Fitting a nanobody to the bacterial growth inhibitor PemK

The site on PemK posed a problem of mixed chemistry: leucines, valines and isoleucines lay among positively charged side chains and exposed backbone. A binder had to cover nonpolar surface while accommodating the polar groups beside it. Every structure and outcome described here came from computation, and none was measured.

The target sequence was: MHKVGDIVLTPFPFTDLSGNKVRPALILGVQGGGDDVAVCFISSIPKNKSHKFDILIDSKDSYFPKTGLKLKSVIKATKIATLDKIVMLGKIGELDDKTMGKVKNVLKTYFEI

The starting nanobody was: ELQLVESGGGLVQAGGSLTVSCAASGFPVNEVWMGWSRQAPGKERELVAGIYGEEEPSFADTVKGRFTISRDNAKNTLYLQMNSLKPEDTAMYYCARTIELRGSPDYFLYWGQGTQVTVSG

Predicted starting complex, target first:
């Protein structure tokens, strides 16, 4: 169902809808026959904040509509979670290969591998 | 002005079918994530189905194979077609869209007022 590079919406921090909050996330890995996925979260860019492991998704990029995002955003590559058999709200888009490559390189640096 | 107005609920016999509608105002239905949730008496609200752009729709396990979700972009309306209805499908059905907030990691769900579906027998 899901694959690496998909951008999905998922309830967060709760798996139900009690908080009316959902969060976009990038699928980094699919585990255990597809039951579990590893993700990192995506946020709109804070006015005065930048982190060296953050990867920009610029709303002016021609690929941007395919991400499914509506605002200039950052991939918080080091804000990683495993989502275990959670019913997601579904896929909203996908990351291009070039940007996914940047994510992989940041993770190699972060994990010292 | 942003509005979501559900309609089409009613009483239906078990095994029957019903379509509920969500008329949207203030935004095109094909430009945001939209979906349906439901809440039965004494239970938590649960996601039923979602759709975004040209991506495959998503469904709760409890309704897979029985329900379909669709849009009519010309009427700016979201639909939930419910087949093979069971008494356990009895609930208030709510239409939803996502709202992005600048500077927040979170999107919020905006809900309509809901339409009651009651499955007897």
């Amino acid at each position: 169902m899901h694959k690496v590079g998909d951008i999905v919406l998922t309830p967060f921090p709760f798996t139900d809808l009690s908080g009316n909050k959902v969060r976009p996330a990038l699928i980094l890995g699919v585990q255990g026959g597809g039951d579990d996925v590893a993700v990192c979260f995506i946020s709109s860019i804070p006015k005065n904040k930048s982190h060296k492991f953050d990867i920009l998704i610029d709303s002016k990029d021609s690929y941007f509509p395919k991400t499914g995002l509506k605002l200039k955003s950052v991939i918080k590559a080091t804000k990683i979670a495993t989502l275990d058999k959670i019913v997601m709200l579904g896929k909203i888009g996908e990351l291009d290969d070039k940007t996914m490559g940047k994510v992989k390189n940041v993770l190699k640096t972060y994990f010292e591998i | 002005e942003l509005q979501l107005v559900e309609s089409g609920g009613g009483l239906v016999q078990a095994g029957g079918s019903l379509t509920v509608s969500c008329a949207a105002s203030g935004f095109p239905v094909n430009e945001v994530w939209m979906g349906w949730s439901r809440q039965a008496p004494g239970k938590e609200r649960e996601l039923v189905a979602g759709i975004y752009g040209e991506e495959e729709p998503s469904f709760a396990d409890t309704v897979k194979g029985r329900f379909t979700i669709s849009r009519d972009n010309a009427k700016n309306t979201l639909y939930l077609q419910m087949n093979s209805l069971k008494p356990e499908d009895t609930a208030m059905y709510y239409c939803a869209r996502t709202i992005e907030l600048r500077g927040s990691p979170d999107y919020f769900l905006y809900w309509g007022q809901g339409t009651q579906v009651t499955v007897s027998g």

Numbering ran sequentially along each chain, without an antibody scheme. The nanobody's third binding loop, CDR3, lay along target residues Asn20 to Pro24, while its Trp33 rested on target Leu9 and Leu89. Each candidate was made from, and compared with, the best design so far, called the template.

The first candidate combined serine 104 to threonine with tyrosine 107 to threonine and was predicted to be strongly deleterious. In the template, Ser104 made a backbone hydrogen bond to target Ser44, and Tyr107 covered target Leu9, Val22 and Pro24. The candidate could not be placed reliably, and neither substitution could be blamed alone.

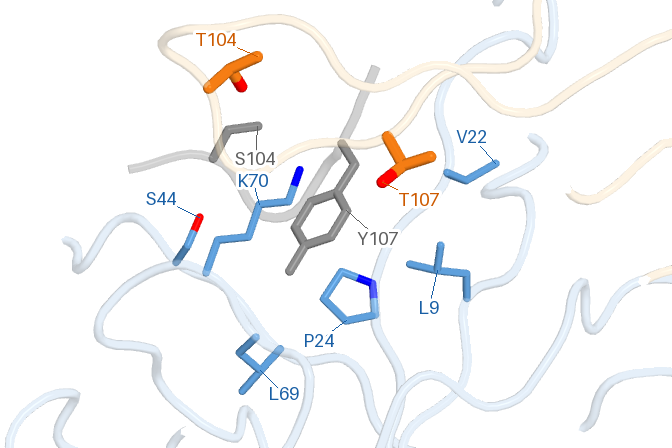
Tyrosine 107 to threonine and serine 104 to threonine near target Leu9, Val22 and Ser44, with old side chains gray, new ones orange and target residues blue. The close-ups each come from a single predicted structure, whose polar contacts are dashed; a bond that most other predictions lack is treated as absent in the text.

Changing phenylalanine 108 to arginine improved the modelled interface. The ring had leaned on target Lys21, whereas arginine lay against Asn20, a polar neighbour that may have suited it. Binder Pro105 also gained target Pro24, Ser43 and Ser44, although hydrogen bonds to target Gly68 and Lys70 were lost elsewhere. This candidate became the template.

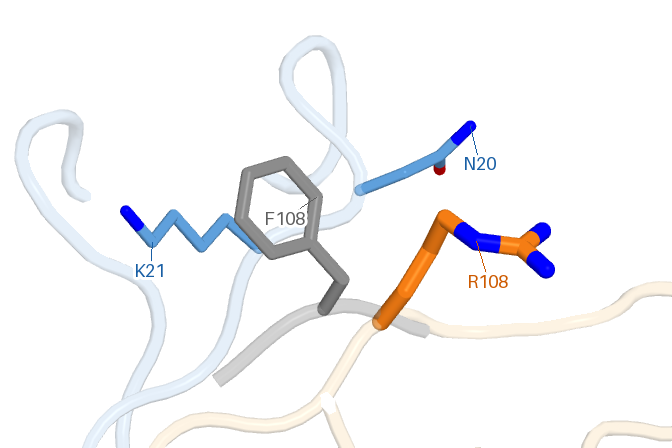
Phenylalanine 108 to arginine, beside target Asn20 and Lys21.

Proline 105 to glutamine was inferior by the score. Proline had touched target Pro24, Ser43, Ser44 and Leu71. Glutamine kept most of these contacts and added hydrogen bonds to target Ser73 and the Leu71 backbone, but these perhaps failed to repay the loss of proline's rigidity.

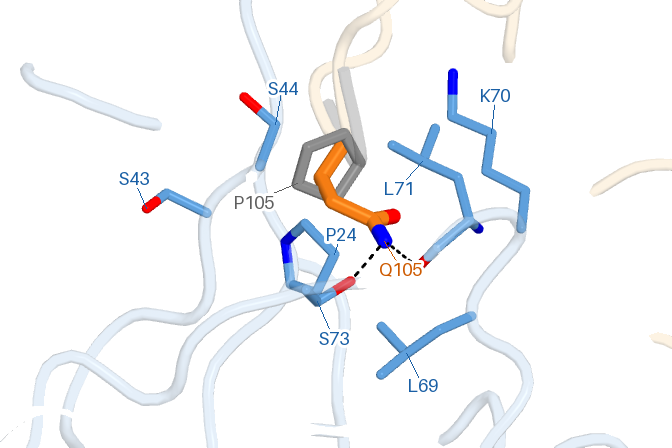
Proline 105 to glutamine, among target Pro24, Ser43, Leu71 and Ser73.

With arginine 108 to proline, the candidate was expected to be a much weaker binder. Arginine had rested on target Asn20, and no dependable binding geometry emerged with proline. Its constrained backbone may have disturbed the flanking binder residues, which hydrogen-bonded to the target's main chain.

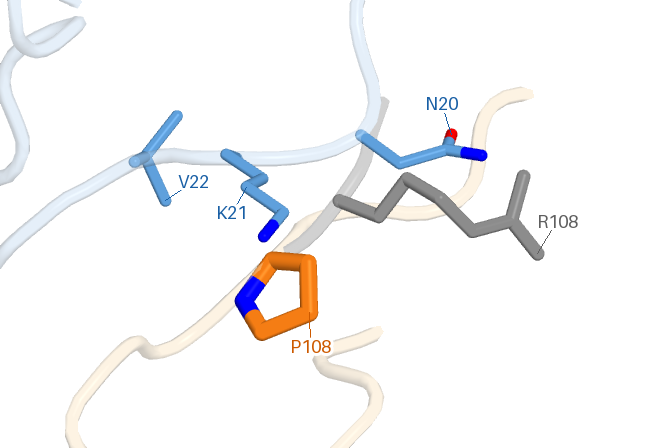
Arginine 108 to proline, near target Asn20, Lys21 and Val22.

Glutamate 100 to glutamine was predicted to be neutral. Glutamine gave up the salt bridge to target Lys70 but still lay against that lysine, which gained a hydrogen bond from binder Tyr52. The charge therefore seemed dispensable here. The template was retained.

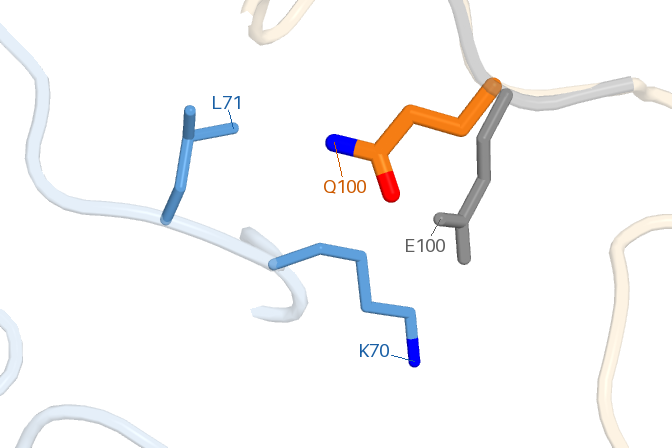
Glutamate 100 to glutamine, beside target Lys70 and Leu71.

On changing aspartate 106 to leucine, the modelled interface deteriorated sharply. Aspartate had formed salt bridges with target Lys21 and Arg23, while leucine merely touched Arg23. Although similar in shape, leucine offered nothing to balance the positive charges, which probably explained the loss.

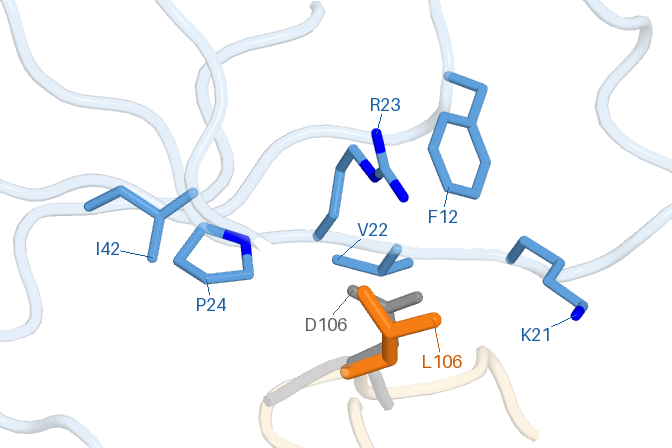
Aspartate 106 to leucine, near target Lys21 and Arg23.

Tyrosine 52 to aspartate, together with tyrosine 107 to serine, gave a candidate superior by the score. In CDR2, Tyr52 had touched target Ile92, whereas Asp52 met Gly90 and hydrogen-bonded to the Lys91 backbone. Ser107 lost the ring's contacts with target Leu9 and Lys70 but kept the backbone bond to Val22. The nanobody also shifted, reaching target Ile86 and Val87. This comparison could not divide the credit, and both substitutions entered the template.

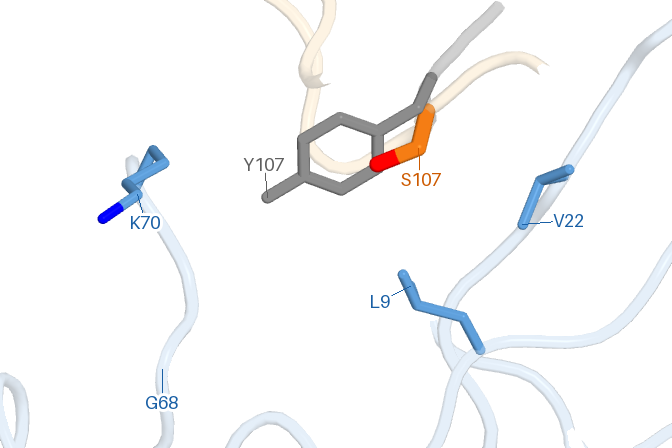
Tyrosine 107 to serine, near target Leu9, Val22 and Lys70.

Proline 105 to phenylalanine was predicted to be highly deleterious. Proline had sat against target Ser43 and Ser44, and the candidate had no trustworthy placement. A bulky ring on a freer backbone plausibly fitted this spot poorly.

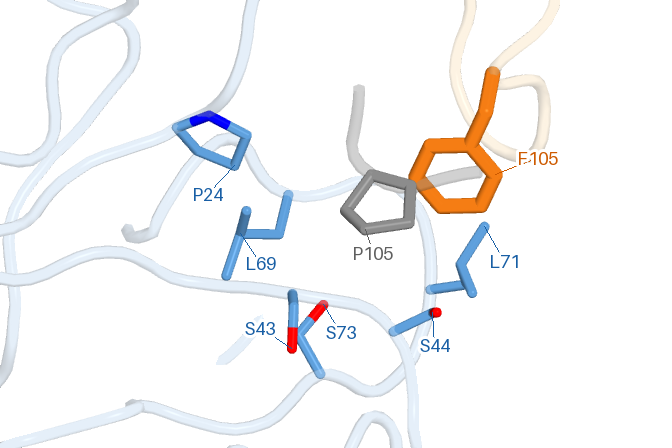
Proline 105 to phenylalanine, overlaid on the template's pose near target Ser43, Ser44 and Leu71.

Aspartate 106 to isoleucine was expected to give a far weaker binder. It removed the carboxylate paired with target Arg23, and the resulting complex was too uncertain to interpret. As with leucine, a hydrocarbon seemed a poor partner for arginine.

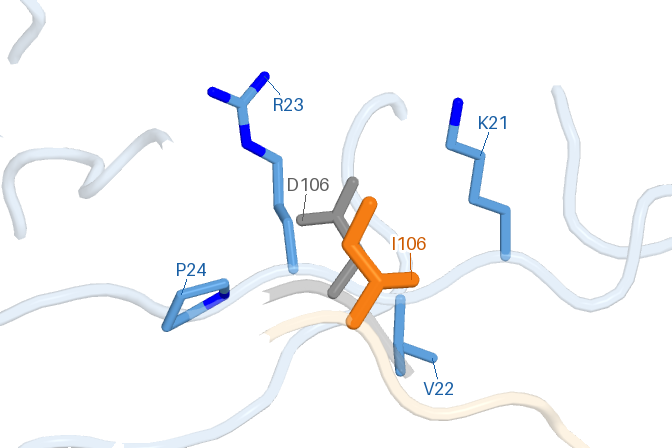
Aspartate 106 to isoleucine, beside target Lys21, Arg23 and Pro24.

Pairing proline 105 to asparagine with arginine 108 to proline made the candidate far inferior by the score. Pro105 had contacted target Ser43 and Ser44, while Arg108 only grazed target Asn20 and Val22. No reliable new contacts could be assigned. Since Pro108 had already fared badly alone, little could be inferred about asparagine.

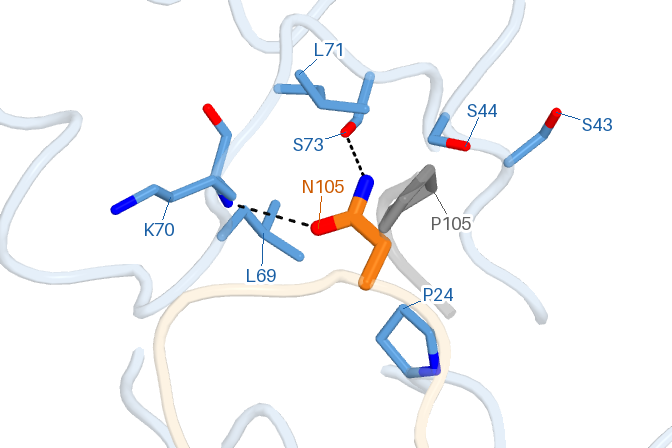
Proline 105 to asparagine, among target Pro24, Ser43, Ser44 and Leu71.

Shortening glutamate 100 to aspartate caused the modelled interface to deteriorate greatly. The side chain lost its packing and salt bridge with target Lys70 and touched Leu9 instead. Binder Asp106 also lost its bridge to target Arg23. Given the earlier tolerance of glutamine, reach appeared to matter more than charge at position 100.

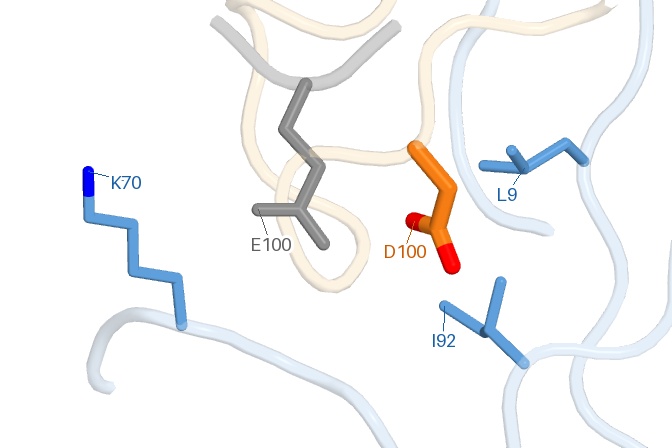
Glutamate 100 to aspartate, near target Leu9, Lys70 and Ile92.

Returning serine 107 to tyrosine was predicted to be beneficial. The ring again covered target Leu9, while the packing and backbone bond with Val22 persisted. This candidate became the template. It differed from the earlier Tyr52, Arg108 template only by Asp52, so that substitution was favorable in its own right and had apparently outweighed a cost from serine.

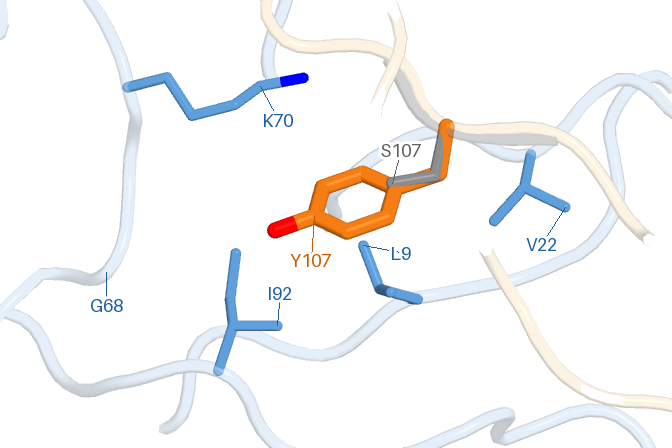
Serine 107 to tyrosine, beside target Leu9, Val22 and Ile92.

Serine 58 to glutamate with serine 104 to threonine left the candidate about level by the score. Glu58 kept serine's contact with target Ile86 and added Lys85, without forming a salt bridge. Ser104 had only brushed target Lys70 and Leu71, whereas Thr104 made a backbone hydrogen bond to Lys70. The added contacts brought no net gain, and neither substitution was kept.

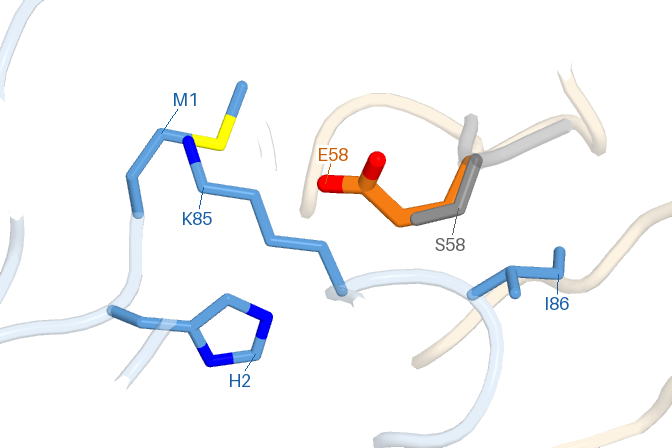
Serine 58 to glutamate, near target Lys85 and Ile86.

After tyrosine 107 to isoleucine, a much weaker binder was expected. Tyrosine had covered target Leu9 and Val22, but isoleucine yielded no credible arrangement. Loss of the ring seemed an incomplete explanation, because serine had been tolerated better. Branching next to the backbone, shared by threonine, may have hindered pairing with the target strand.

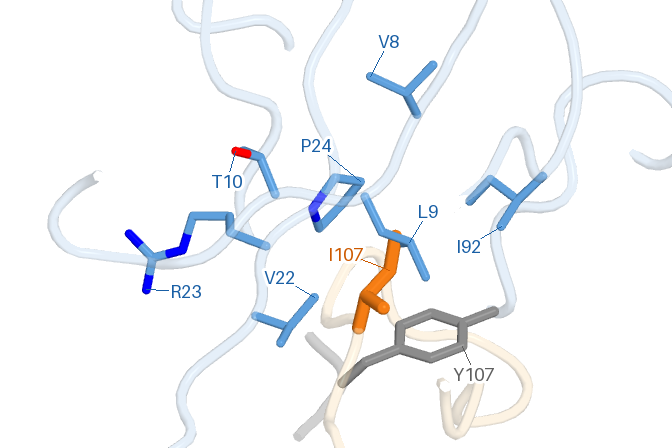
Tyrosine 107 to isoleucine, overlaid on the template's pose near target Leu9, Val22 and Pro24.

Leucine 109 to arginine was predicted to be deleterious. Arginine preserved the backbone bond to target Asn20 and the contact with Leu89, and added hydrogen bonds to the target backbone at Leu17 and Gly19. However, it lost leucine's packing on Asn20 and Val22, and binder Arg45 and Leu47 parted from Leu17. Close packing was apparently worth more than the new bonds.

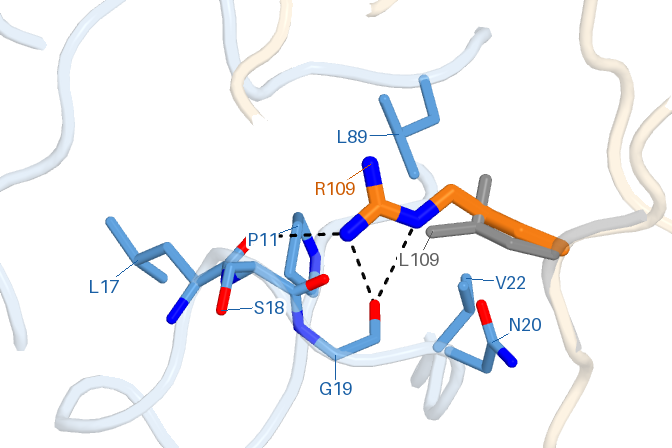
Leucine 109 to arginine, among target Leu17, Gly19, Asn20, Val22 and Leu89.

Serine 104 to glycine proved inferior by the score. Serine had scarcely met target Lys70 and Leu71, and glycine gained a backbone hydrogen bond to Lys70, so the contacts did not explain the result. Extra loop flexibility was one possible cause.

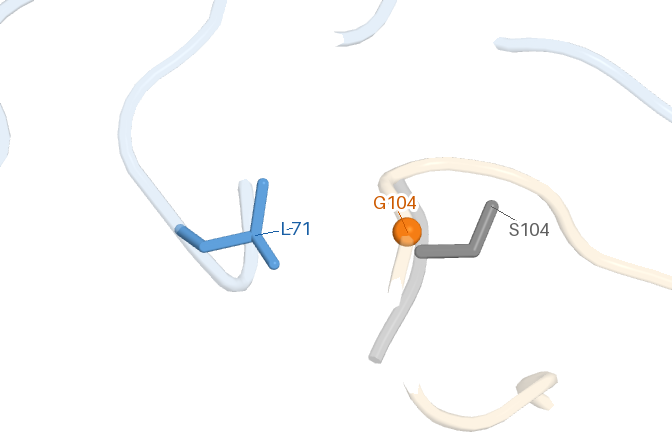
Serine 104 to glycine, beside target Leu71.

With tyrosine 107 to tryptophan, the modelled interface deteriorated. The larger ring kept tyrosine's contacts and also reached target Pro24, Lys70 and Ile92, but binder Pro105 lost target Ser43. Accommodating the indole may have unsettled the neighbouring part of the loop.

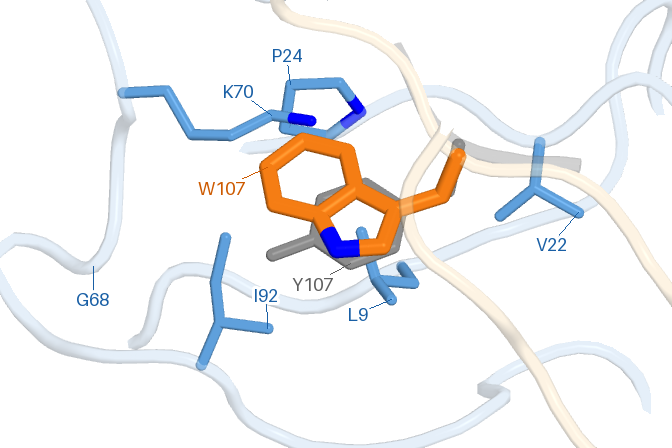
Tyrosine 107 to tryptophan, among target Leu9, Val22, Pro24, Lys70 and Ile92.

Serine 104 to methionine was predicted to be severely deleterious. No binding mode could be assigned with confidence, which serine's marginal contacts with target Lys70 and Leu71 did not explain. The loop may have depended on a small polar side chain here.

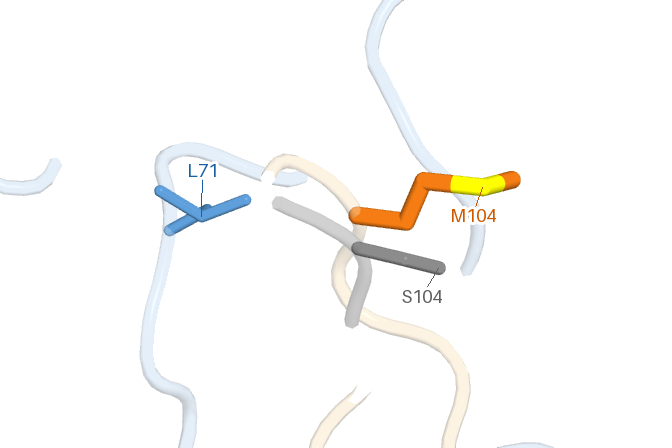
Serine 104 to methionine, near target Leu71.

Aspartate 106 to phenylalanine was expected to produce a weaker binder. The salt bridge to target Arg23 gave way to packing against Arg23 and Pro24. An aromatic face can interact favorably with arginine, which perhaps made the penalty milder than with leucine or isoleucine in earlier templates.

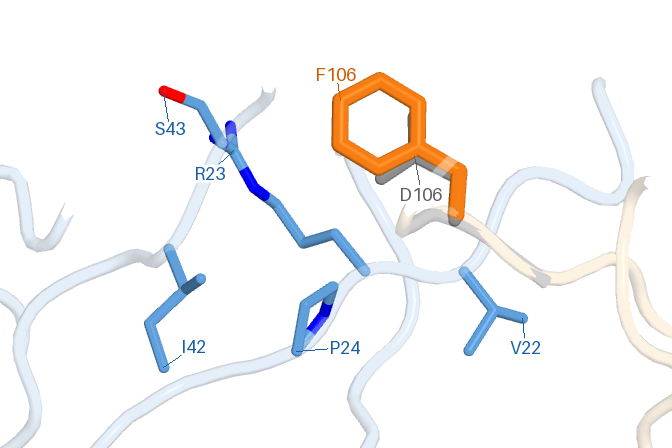
Aspartate 106 to phenylalanine, beside target Arg23 and Pro24.

The best design overall carried tyrosine 52 to aspartate and phenylalanine 108 to arginine. It was far superior to the start by the score, and its interface was predicted with confidence.

Its sequence was: ELQLVESGGGLVQAGGSLTVSCAASGFPVNEVWMGWSRQAPGKERELVAGIDGEEEPSFADTVKGRFTISRDNAKNTLYLQMNSLKPEDTAMYYCARTIELRGSPDYRLYWGQGTQVTVSG

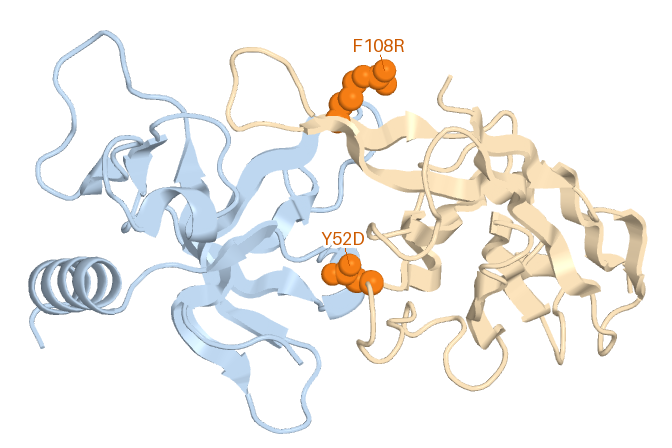
The whole final complex, with the target pale blue, the binder pale orange and the side chains differing from the start as orange spheres.

The predictions favored a CDR3 that paired its backbone with target Asn20 and Val22, using tyrosine at 107 and leucine at 109 to cover target Leu9, Val22 and Leu89. Binder Trp33 and Thr98 shared that patch, and framework Trp111 covered target Leu17, though none of the three was varied. Around this core, the preferred binder residues were aspartate at 106 for target Arg23, aspartate at 52 for the target Lys91 backbone, and arginine at 108 near target Asn20. Position 100 was best served by a side chain long enough to reach target Lys70, position 104 by a small hydroxyl residue, and position 105 by proline.

The predictions disfavored hydrophobic residues at 106, proline at 108, arginine at 109, and beta-branched or oversized side chains at 107. Additional contacts repeatedly failed to help when they came at the apparent expense of loop shape or nonpolar packing.